The surface this nanobody covers on tRNA 2-thiouridine synthesizing protein A, from Actinomycetes, is a patch of strands bordered by a loop and the target's N-terminal segment. It mixes hydrophobic side chains with polar and acidic ones. All structures and binding effects described here are computed predictions, not measurements.

The target sequence: MDAQVSPVVLDGGDRRCVVLLIELRKLIATLPPGALVHLIATDPAAPLDLPAWCHLTGHSYLGPVPGDRPTYAVEVTPDATPTDAKHPWRPTP

The starting nanobody: QVQLQESGGGLVQPGGSLRLSCAASGFTIYHSMMSWVRQAPGEGREWVSSIFVRHGVRYYADSVKGRFTIARDNVKNTLYLLMDSLKSDDTAVYYCARTDKYGDYDSWGQGTQVTVSS

Residues are numbered sequentially along each chain, not by an antibody scheme. At the start, the binder's CDR2 loop supplies most of the interface. Its F52 rests against target L62, V65 and A73, its R54 forms a salt bridge with target E75, and its V57 meets target P7. Binder H55 makes a backbone-to-backbone hydrogen bond with target V5 and lies against V5 and L36. Binder Y59 hydrogen-bonds to target H38 and covers H38, V65 and P66. In the binder's framework, W47 meets target P66, while R72 and N74 engage target D2.

Each candidate carries substitutions in the incumbent, the best binder design so far, and is compared with it.

Is predicted binding worse or better with M33W/R58E? Far worse, so the starting design stays. Binder M33 only grazes target V65 and P66, as binder R58 does target Q4, and the candidate cannot be placed reliably on the target. Tryptophan may crowd the interface, or glutamate may be unwelcome near the acidic N-terminal segment, but the two effects cannot be separated.

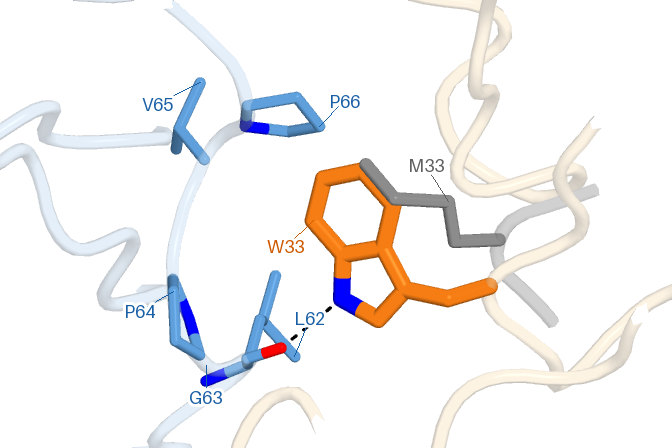
Binder M33W near target P64, V65 and P66, with the old side chain gray, the new one orange and target residues blue. Dashes in these pictures mark polar contacts in a single prediction; the text goes by what most predictions agree on, which may be fewer bonds.

I'm tempted to drop K101T/Y102A from the panel. Would that mean missing a better predicted binder? Yes; it is predicted to bind better and becomes the incumbent. In CDR3, K101 skims target Y61 through P64, whereas T101 settles against Y61 and L62. Binder position 102 brushes target P64 before and after, and binder H55 gains a hydrogen bond to target E75. Compact threonine plausibly suits this hydrophobic spot better than charged lysine, though the gain belongs to the pair.

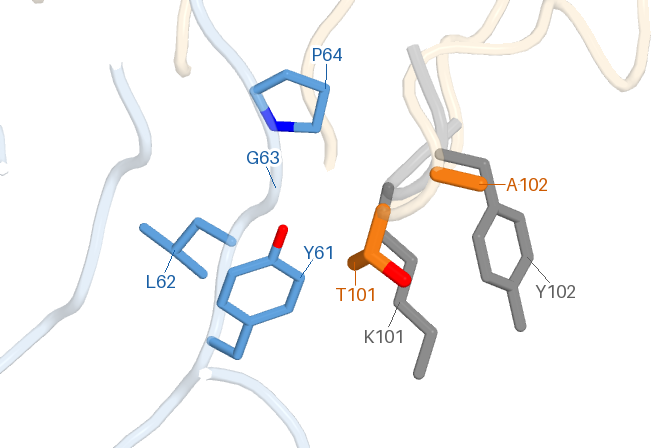
Binder K101T/Y102A beside target Y61, L62, G63 and P64.

Imagine a binder that differs from the incumbent only by G56F/Y59F. How would its predicted affinity compare? It is much lower, and the incumbent stays. No dependable complex emerges. Phenylalanine keeps the ring of binder Y59 but lacks the hydroxyl for bonding to target H38. Binder G56, in slight contact with target Q4, also acquires a large ring, so either change could be responsible.

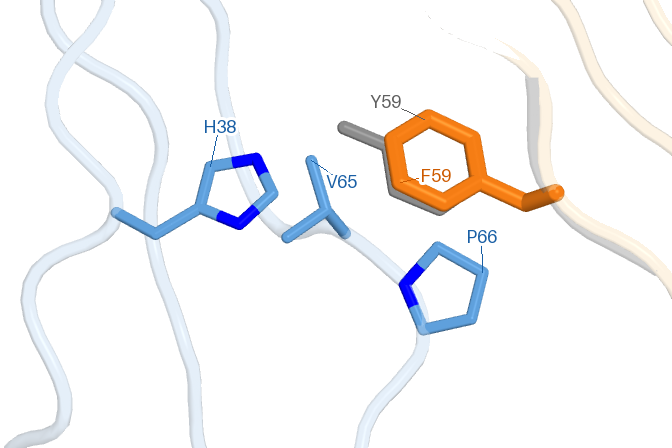
Binder Y59F, overlaid on the earlier design's pose, with target H38, V65 and P66.

Does R54E/G103F make modelled binding worse or better? Much worse, and it is discarded. The candidate has no convincing bound arrangement. Glutamate in place of binder R54 would face target E75 with a like charge, probably turning a salt bridge into repulsion. Phenylalanine may also be too large where binder G103 passes target P64.

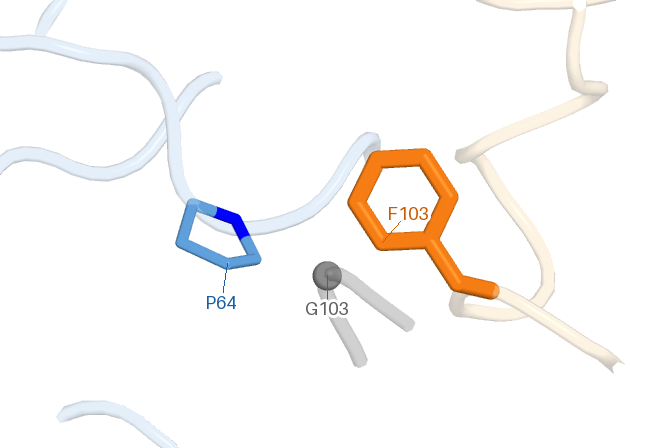
Binder G103F, overlaid on the earlier design's pose, beside target P64.

Would leaving out G56H/G103W mean missing a better predicted binder? No, drop it; computed binding declines steeply. Both binder glycines make only faint contact, G56 with target Q4 and G103 with target P64, yet replacing them leaves the binder's placement uncertain. At least one of these rings may lack room or disturb a loop shape that glycine allows.

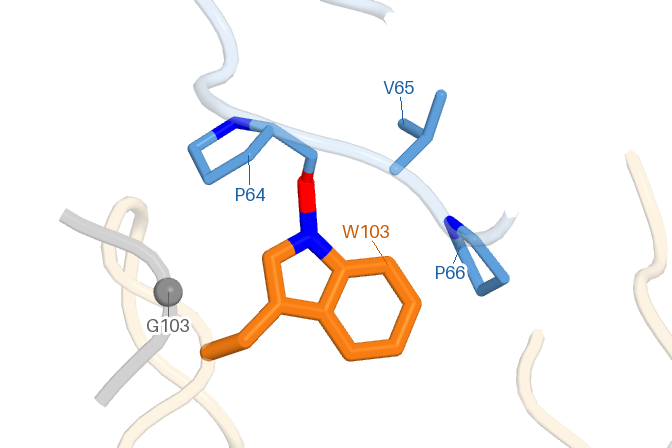
Binder G103W near target P64, V65 and P66.

Suppose M33Q is the only difference from the incumbent. How does expected affinity compare? It is roughly unchanged, and the incumbent keeps methionine. In CDR1, a glancing contact with target V65 gives way to equally light ones with target L62 and P64. Glutamine is about as long and flexible as methionine, which may be why it fits without adding anything here.

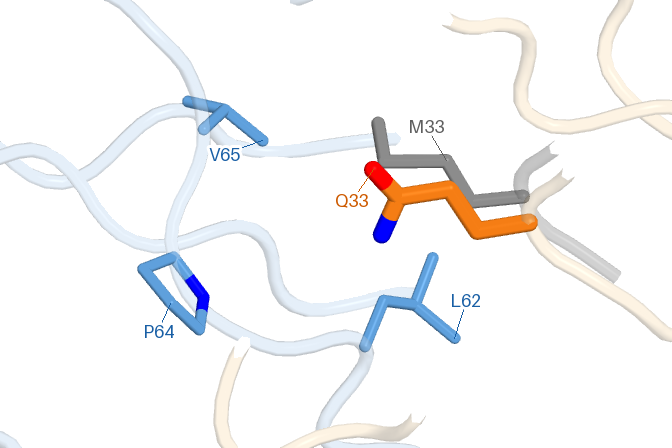
Binder M33Q among target L62, P64 and V65.

Is computed binding worse or better with R54G/R58G? Worse, so both arginines stay. Binder R54 loses its salt bridge to target E75, and binder R58 its marginal contacts with target D2 and Q4; neither glycine keeps a lasting contact. The missing charge pair is the likeliest cause, although extra glycines could also loosen CDR2.

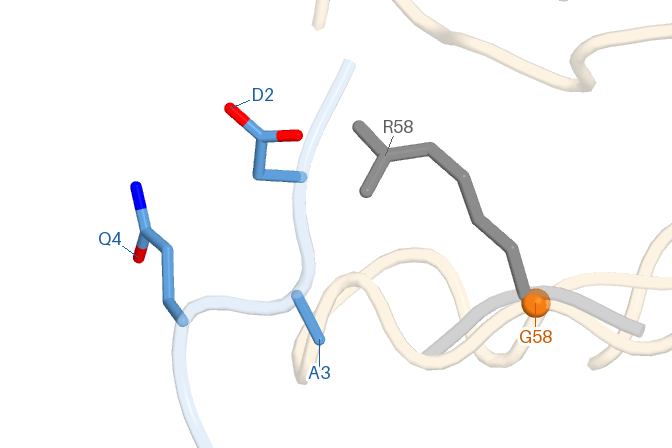
Binder R58G near target D2, A3 and Q4.

If I set Y59R aside, do I lose a better predicted binder? No; predicted binding falls sharply, and tyrosine stays. Binder Y59 bonds to target H38 and lies across H38, V65 and P66, while the arginine version finds no trustworthy fit. Arginine can donate hydrogen bonds too, so this lone substitution suggests that the site prefers a neutral aromatic ring to a flexible, charged chain.

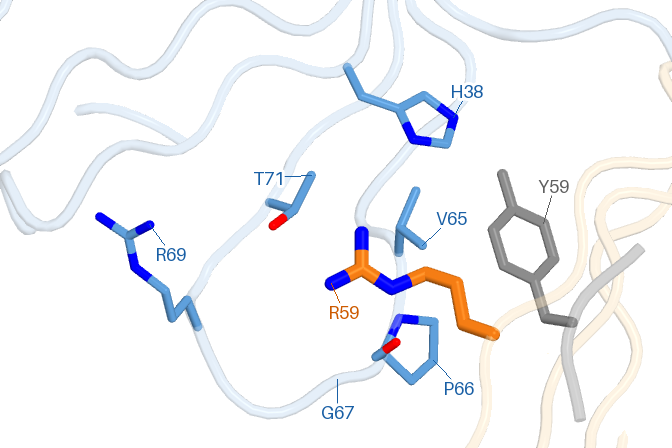
Binder Y59R with target H38, V65, P66, G67, R69 and T71.

Picture the incumbent with just R58H/T101W added. Where does its modelled affinity stand? Far lower, so neither is carried forward. Binder T101 sits against target Y61 and L62, but W101 holds only Y61. At binder position 58, histidine keeps a faint contact with target Q4 and loses the one with D2. Tryptophan may be too bulky, or the lost positive charge may matter, but these modest contact changes do not explain so large a drop.

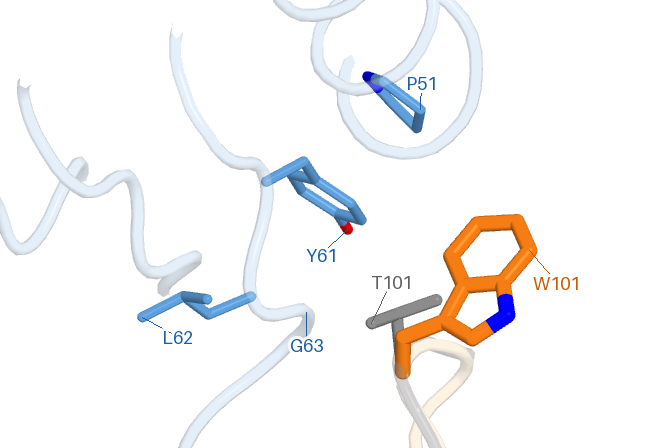
Binder T101W near target P51, Y61, L62 and G63.

Is binding predicted to be worse or better with F52L? Better, and this candidate becomes the incumbent. Binder F52 presses against target L62, V65 and A73, whereas L52 only skims target L36, V65 and A73. Elsewhere, binder M33 closes onto target V65, and binder V57 eases away from target L36. Lighter contact does not itself explain the gain; perhaps a smaller hydrophobic side chain lets its neighbours sit more comfortably.

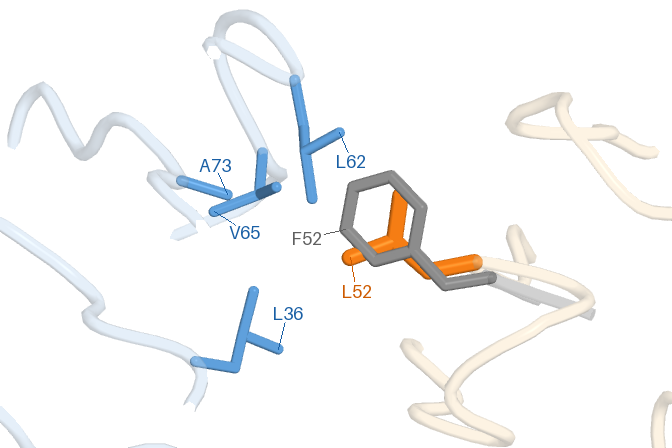
Binder F52L facing target L36, L62, V65 and A73.

I'm inclined to drop Y59E/G103R. Would a better predicted binder go with it? No, drop it; expected binding is far weaker. No reliable complex is found. Glutamate removes the ring that binder Y59 lays over target H38, V65 and P66, and brings a charge to a largely hydrophobic patch. Arginine adds bulk and charge where binder G103 grazes target P64. Either could plausibly disrupt the fit.

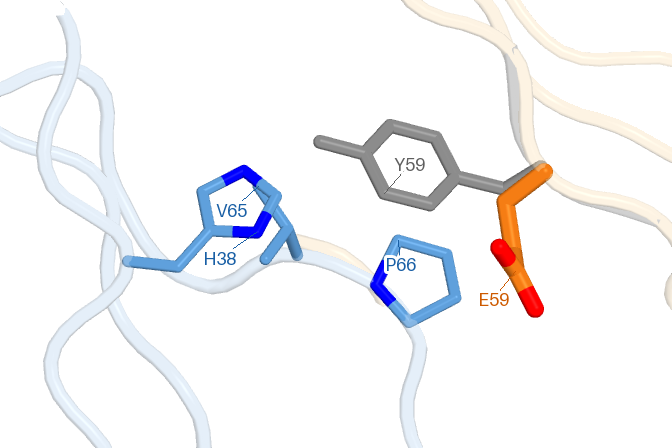
Binder Y59E, overlaid on the earlier design's pose, with target H38, V65 and P66.

Imagine changing only L52D/V57L. How would computed affinity compare with the incumbent's? It is much lower, and the incumbent stands. Binder L52 lies lightly over target L36, V65 and A73, and binder V57 over target V5, P7, L36 and H38; the candidate's position cannot be established. Burying aspartate among hydrophobic side chains is probably costly, though the larger leucine at 57 may contribute.

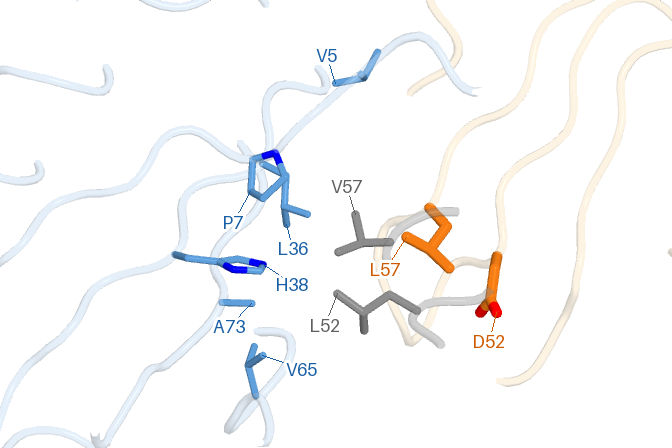
Binder L52D/V57L with target V5, P7, L36, H38, V65 and A73.

Does predicted binding get worse or better with G56Y/A102L? Neither; it is about the same, and the incumbent remains. Binder G56 hardly reaches target A3, while Y56 lies along target D2, A3 and Q4. Binder position 102 still just brushes target P64. A large side chain can therefore fit at 56, at least in this pairing, but added contact need not bring an advantage.

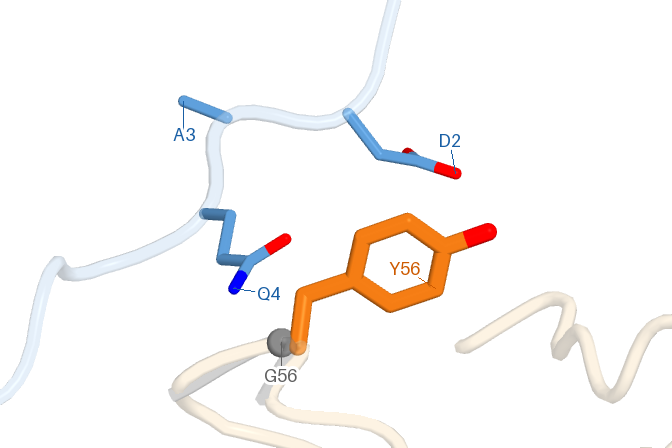
Binder G56Y alongside target D2, A3 and Q4.

Would cutting G56L/Y59V from the panel cost a better predicted binder? No; modelled binding is far poorer, and it is dropped. The candidate has no credible placement. Valine at binder position 59 cannot reproduce tyrosine's hydrogen bond to target H38 or its reach across target V65 and P66. That is a likely cause, but leucine replacing binder G56, near target A3, may share the blame.

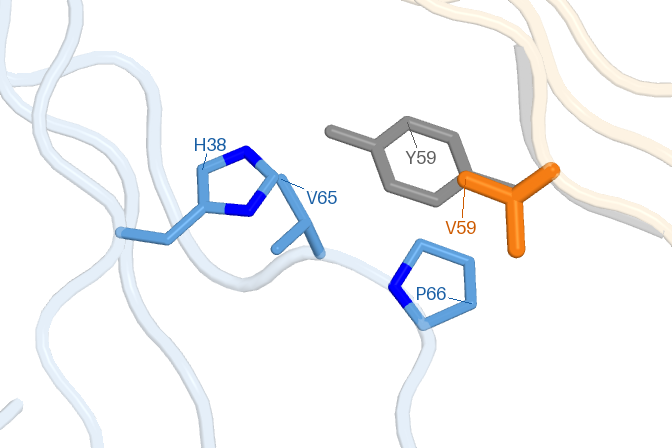
Binder Y59V, overlaid on the earlier design's pose, with target H38, V65 and P66.

Take a version that differs from the incumbent only by V57W/Y59L. How does its expected affinity compare? It is far lower, so neither substitution is kept. Its bound geometry is unresolved. Leucine keeps binder position 59 hydrophobic but gives up the ring and hydroxyl that meet target H38. Tryptophan may also overfill the space where binder V57 lightly meets target V5, P7, L36 and H38.

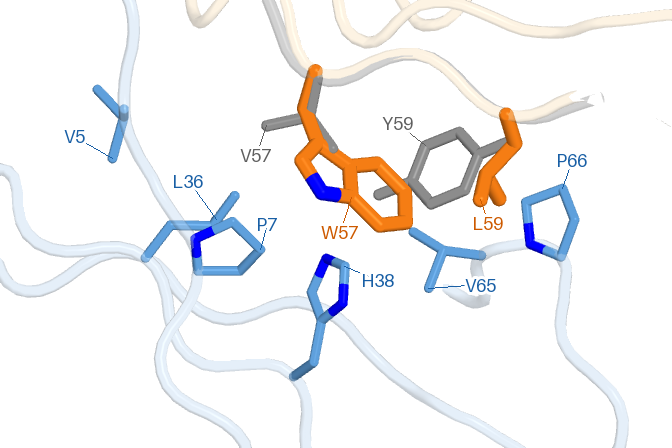
Binder V57W/Y59L, overlaid on the earlier design's pose, with target V5, P7, L36, H38, V65 and P66.

Is modelled binding worse or better with L52M/V57A? Worse, and the incumbent holds. Binder M52 makes closer contact than leucine, nestling against target L36, L62, V65 and A73, and binder M33 gains contact with target P66. Binder A57, however, loses valine's light contacts with target V5, P7 and H38, retaining only L36. That loss may outweigh the gains, or closer contact at 52 may simply be unhelpful, as phenylalanine also suggests.

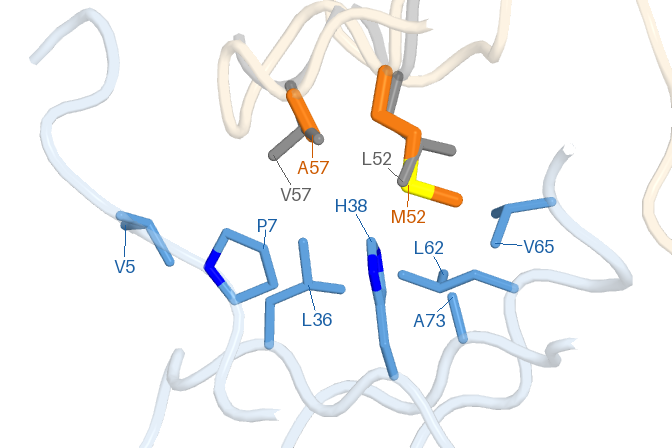
Binder L52M/V57A with target V5, P7, L36, H38, L62, V65 and A73.

I'm tempted to skip M33R/T101P. Would I miss a better predicted binder? No, skip it; computed binding drops heavily. Binder M33 rests on target V65 and binder T101 on target Y61 and L62, but the candidate cannot be positioned with any certainty. Arginine brings charge to a hydrophobic contact, while proline restricts the backbone and may reshape CDR3. Either could account for the loss.

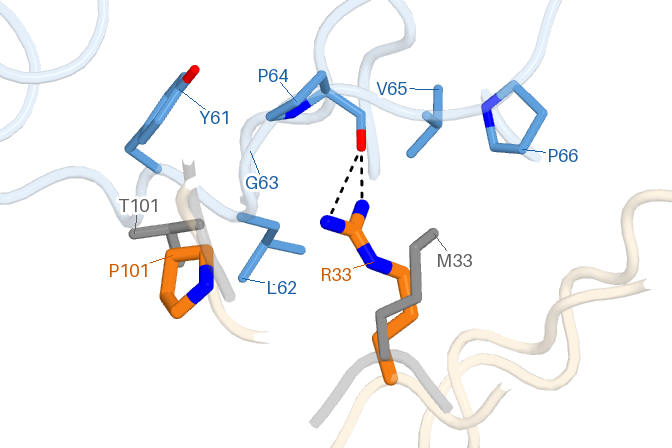
Binder M33R/T101P along target Y61 through P66.

Suppose the incumbent changes only by M33Q/R54K. How does predicted affinity compare? It is higher, and this candidate becomes the incumbent. Binder Q33 trades methionine's contact with target V65 for a hydrogen bond to the backbone of target P64. Binder K54 preserves the salt bridge with target E75, and binder L52 now sits snugly against target V65. Since M33Q alone makes little difference in the earlier F52 design, the gain may come from lysine, from glutamine's new surroundings, or from both.

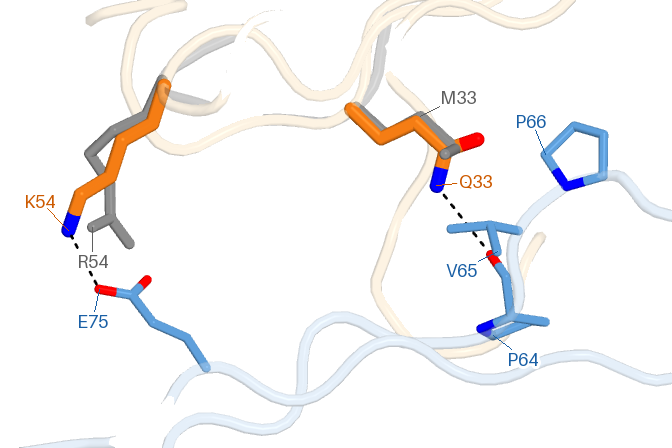
Binder M33Q/R54K with target P64, V65, P66 and E75.

Is expected binding worse or better with G56T? Far worse, so glycine stays. Binder G56 has only a passing contact with target Q4, yet the threonine version yields no dependable complex. The contacts do not explain this, and size alone cannot, given that tyrosine is tolerated. Threonine branches right beside the backbone and may distort this part of CDR2.

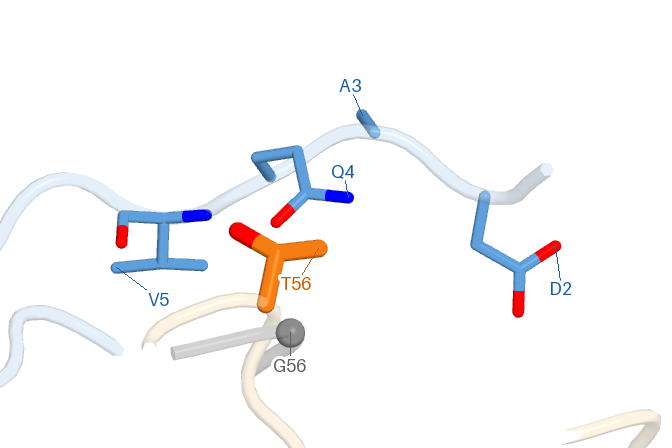
Binder G56T, overlaid on the earlier design's pose, near target D2, A3, Q4 and V5.

The best design overall carries M33Q/F52L/R54K/K101T/Y102A. It is predicted to bind far better than the starting nanobody, and its interface is modelled with confidence.

Its sequence: QVQLQESGGGLVQPGGSLRLSCAASGFTIYHSQMSWVRQAPGEGREWVSSILVKHGVRYYADSVKGRFTIARDNVKNTLYLLMDSLKSDDTAVYYCARTDTAGDYDSWGQGTQVTVSS

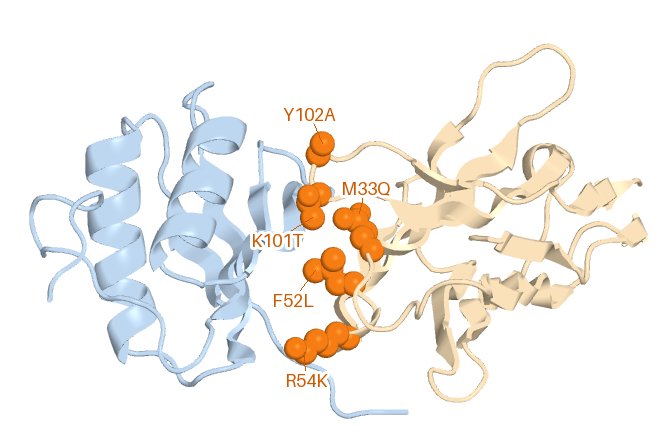
The final complex, with the target pale blue, the binder pale orange and side chains that differ from the start as orange spheres.

The predictions favor a binder anchored through CDR2. Its Y59 offers a hydroxyl to target H38 and a ring to target V65 and P66; every candidate replacing it fares far worse, although only Y59R tests the position alone. Binder position 54 is best served by a positive charge facing target E75, and position 52 by a moderate hydrophobic side chain, with leucine preferred to phenylalanine. Binder H55, bonded to target V5 and E75, and binder W47, against target P66, also carry the interface, but are never varied.

Around that core, the favored binder has glutamine at 33 reaching the backbone of target P64 and a compact threonine at 101 against target Y61 and L62, each adopted alongside another substitution. The predictions argue against threonine at binder position 56 and, less cleanly because the changes come in pairs, against acidic residues at 52 or 54, large ones at 33, 101 or 103, and replacing binder V57 or R58. On this surface, they reward well-matched size and chemistry more than sheer amount of contact.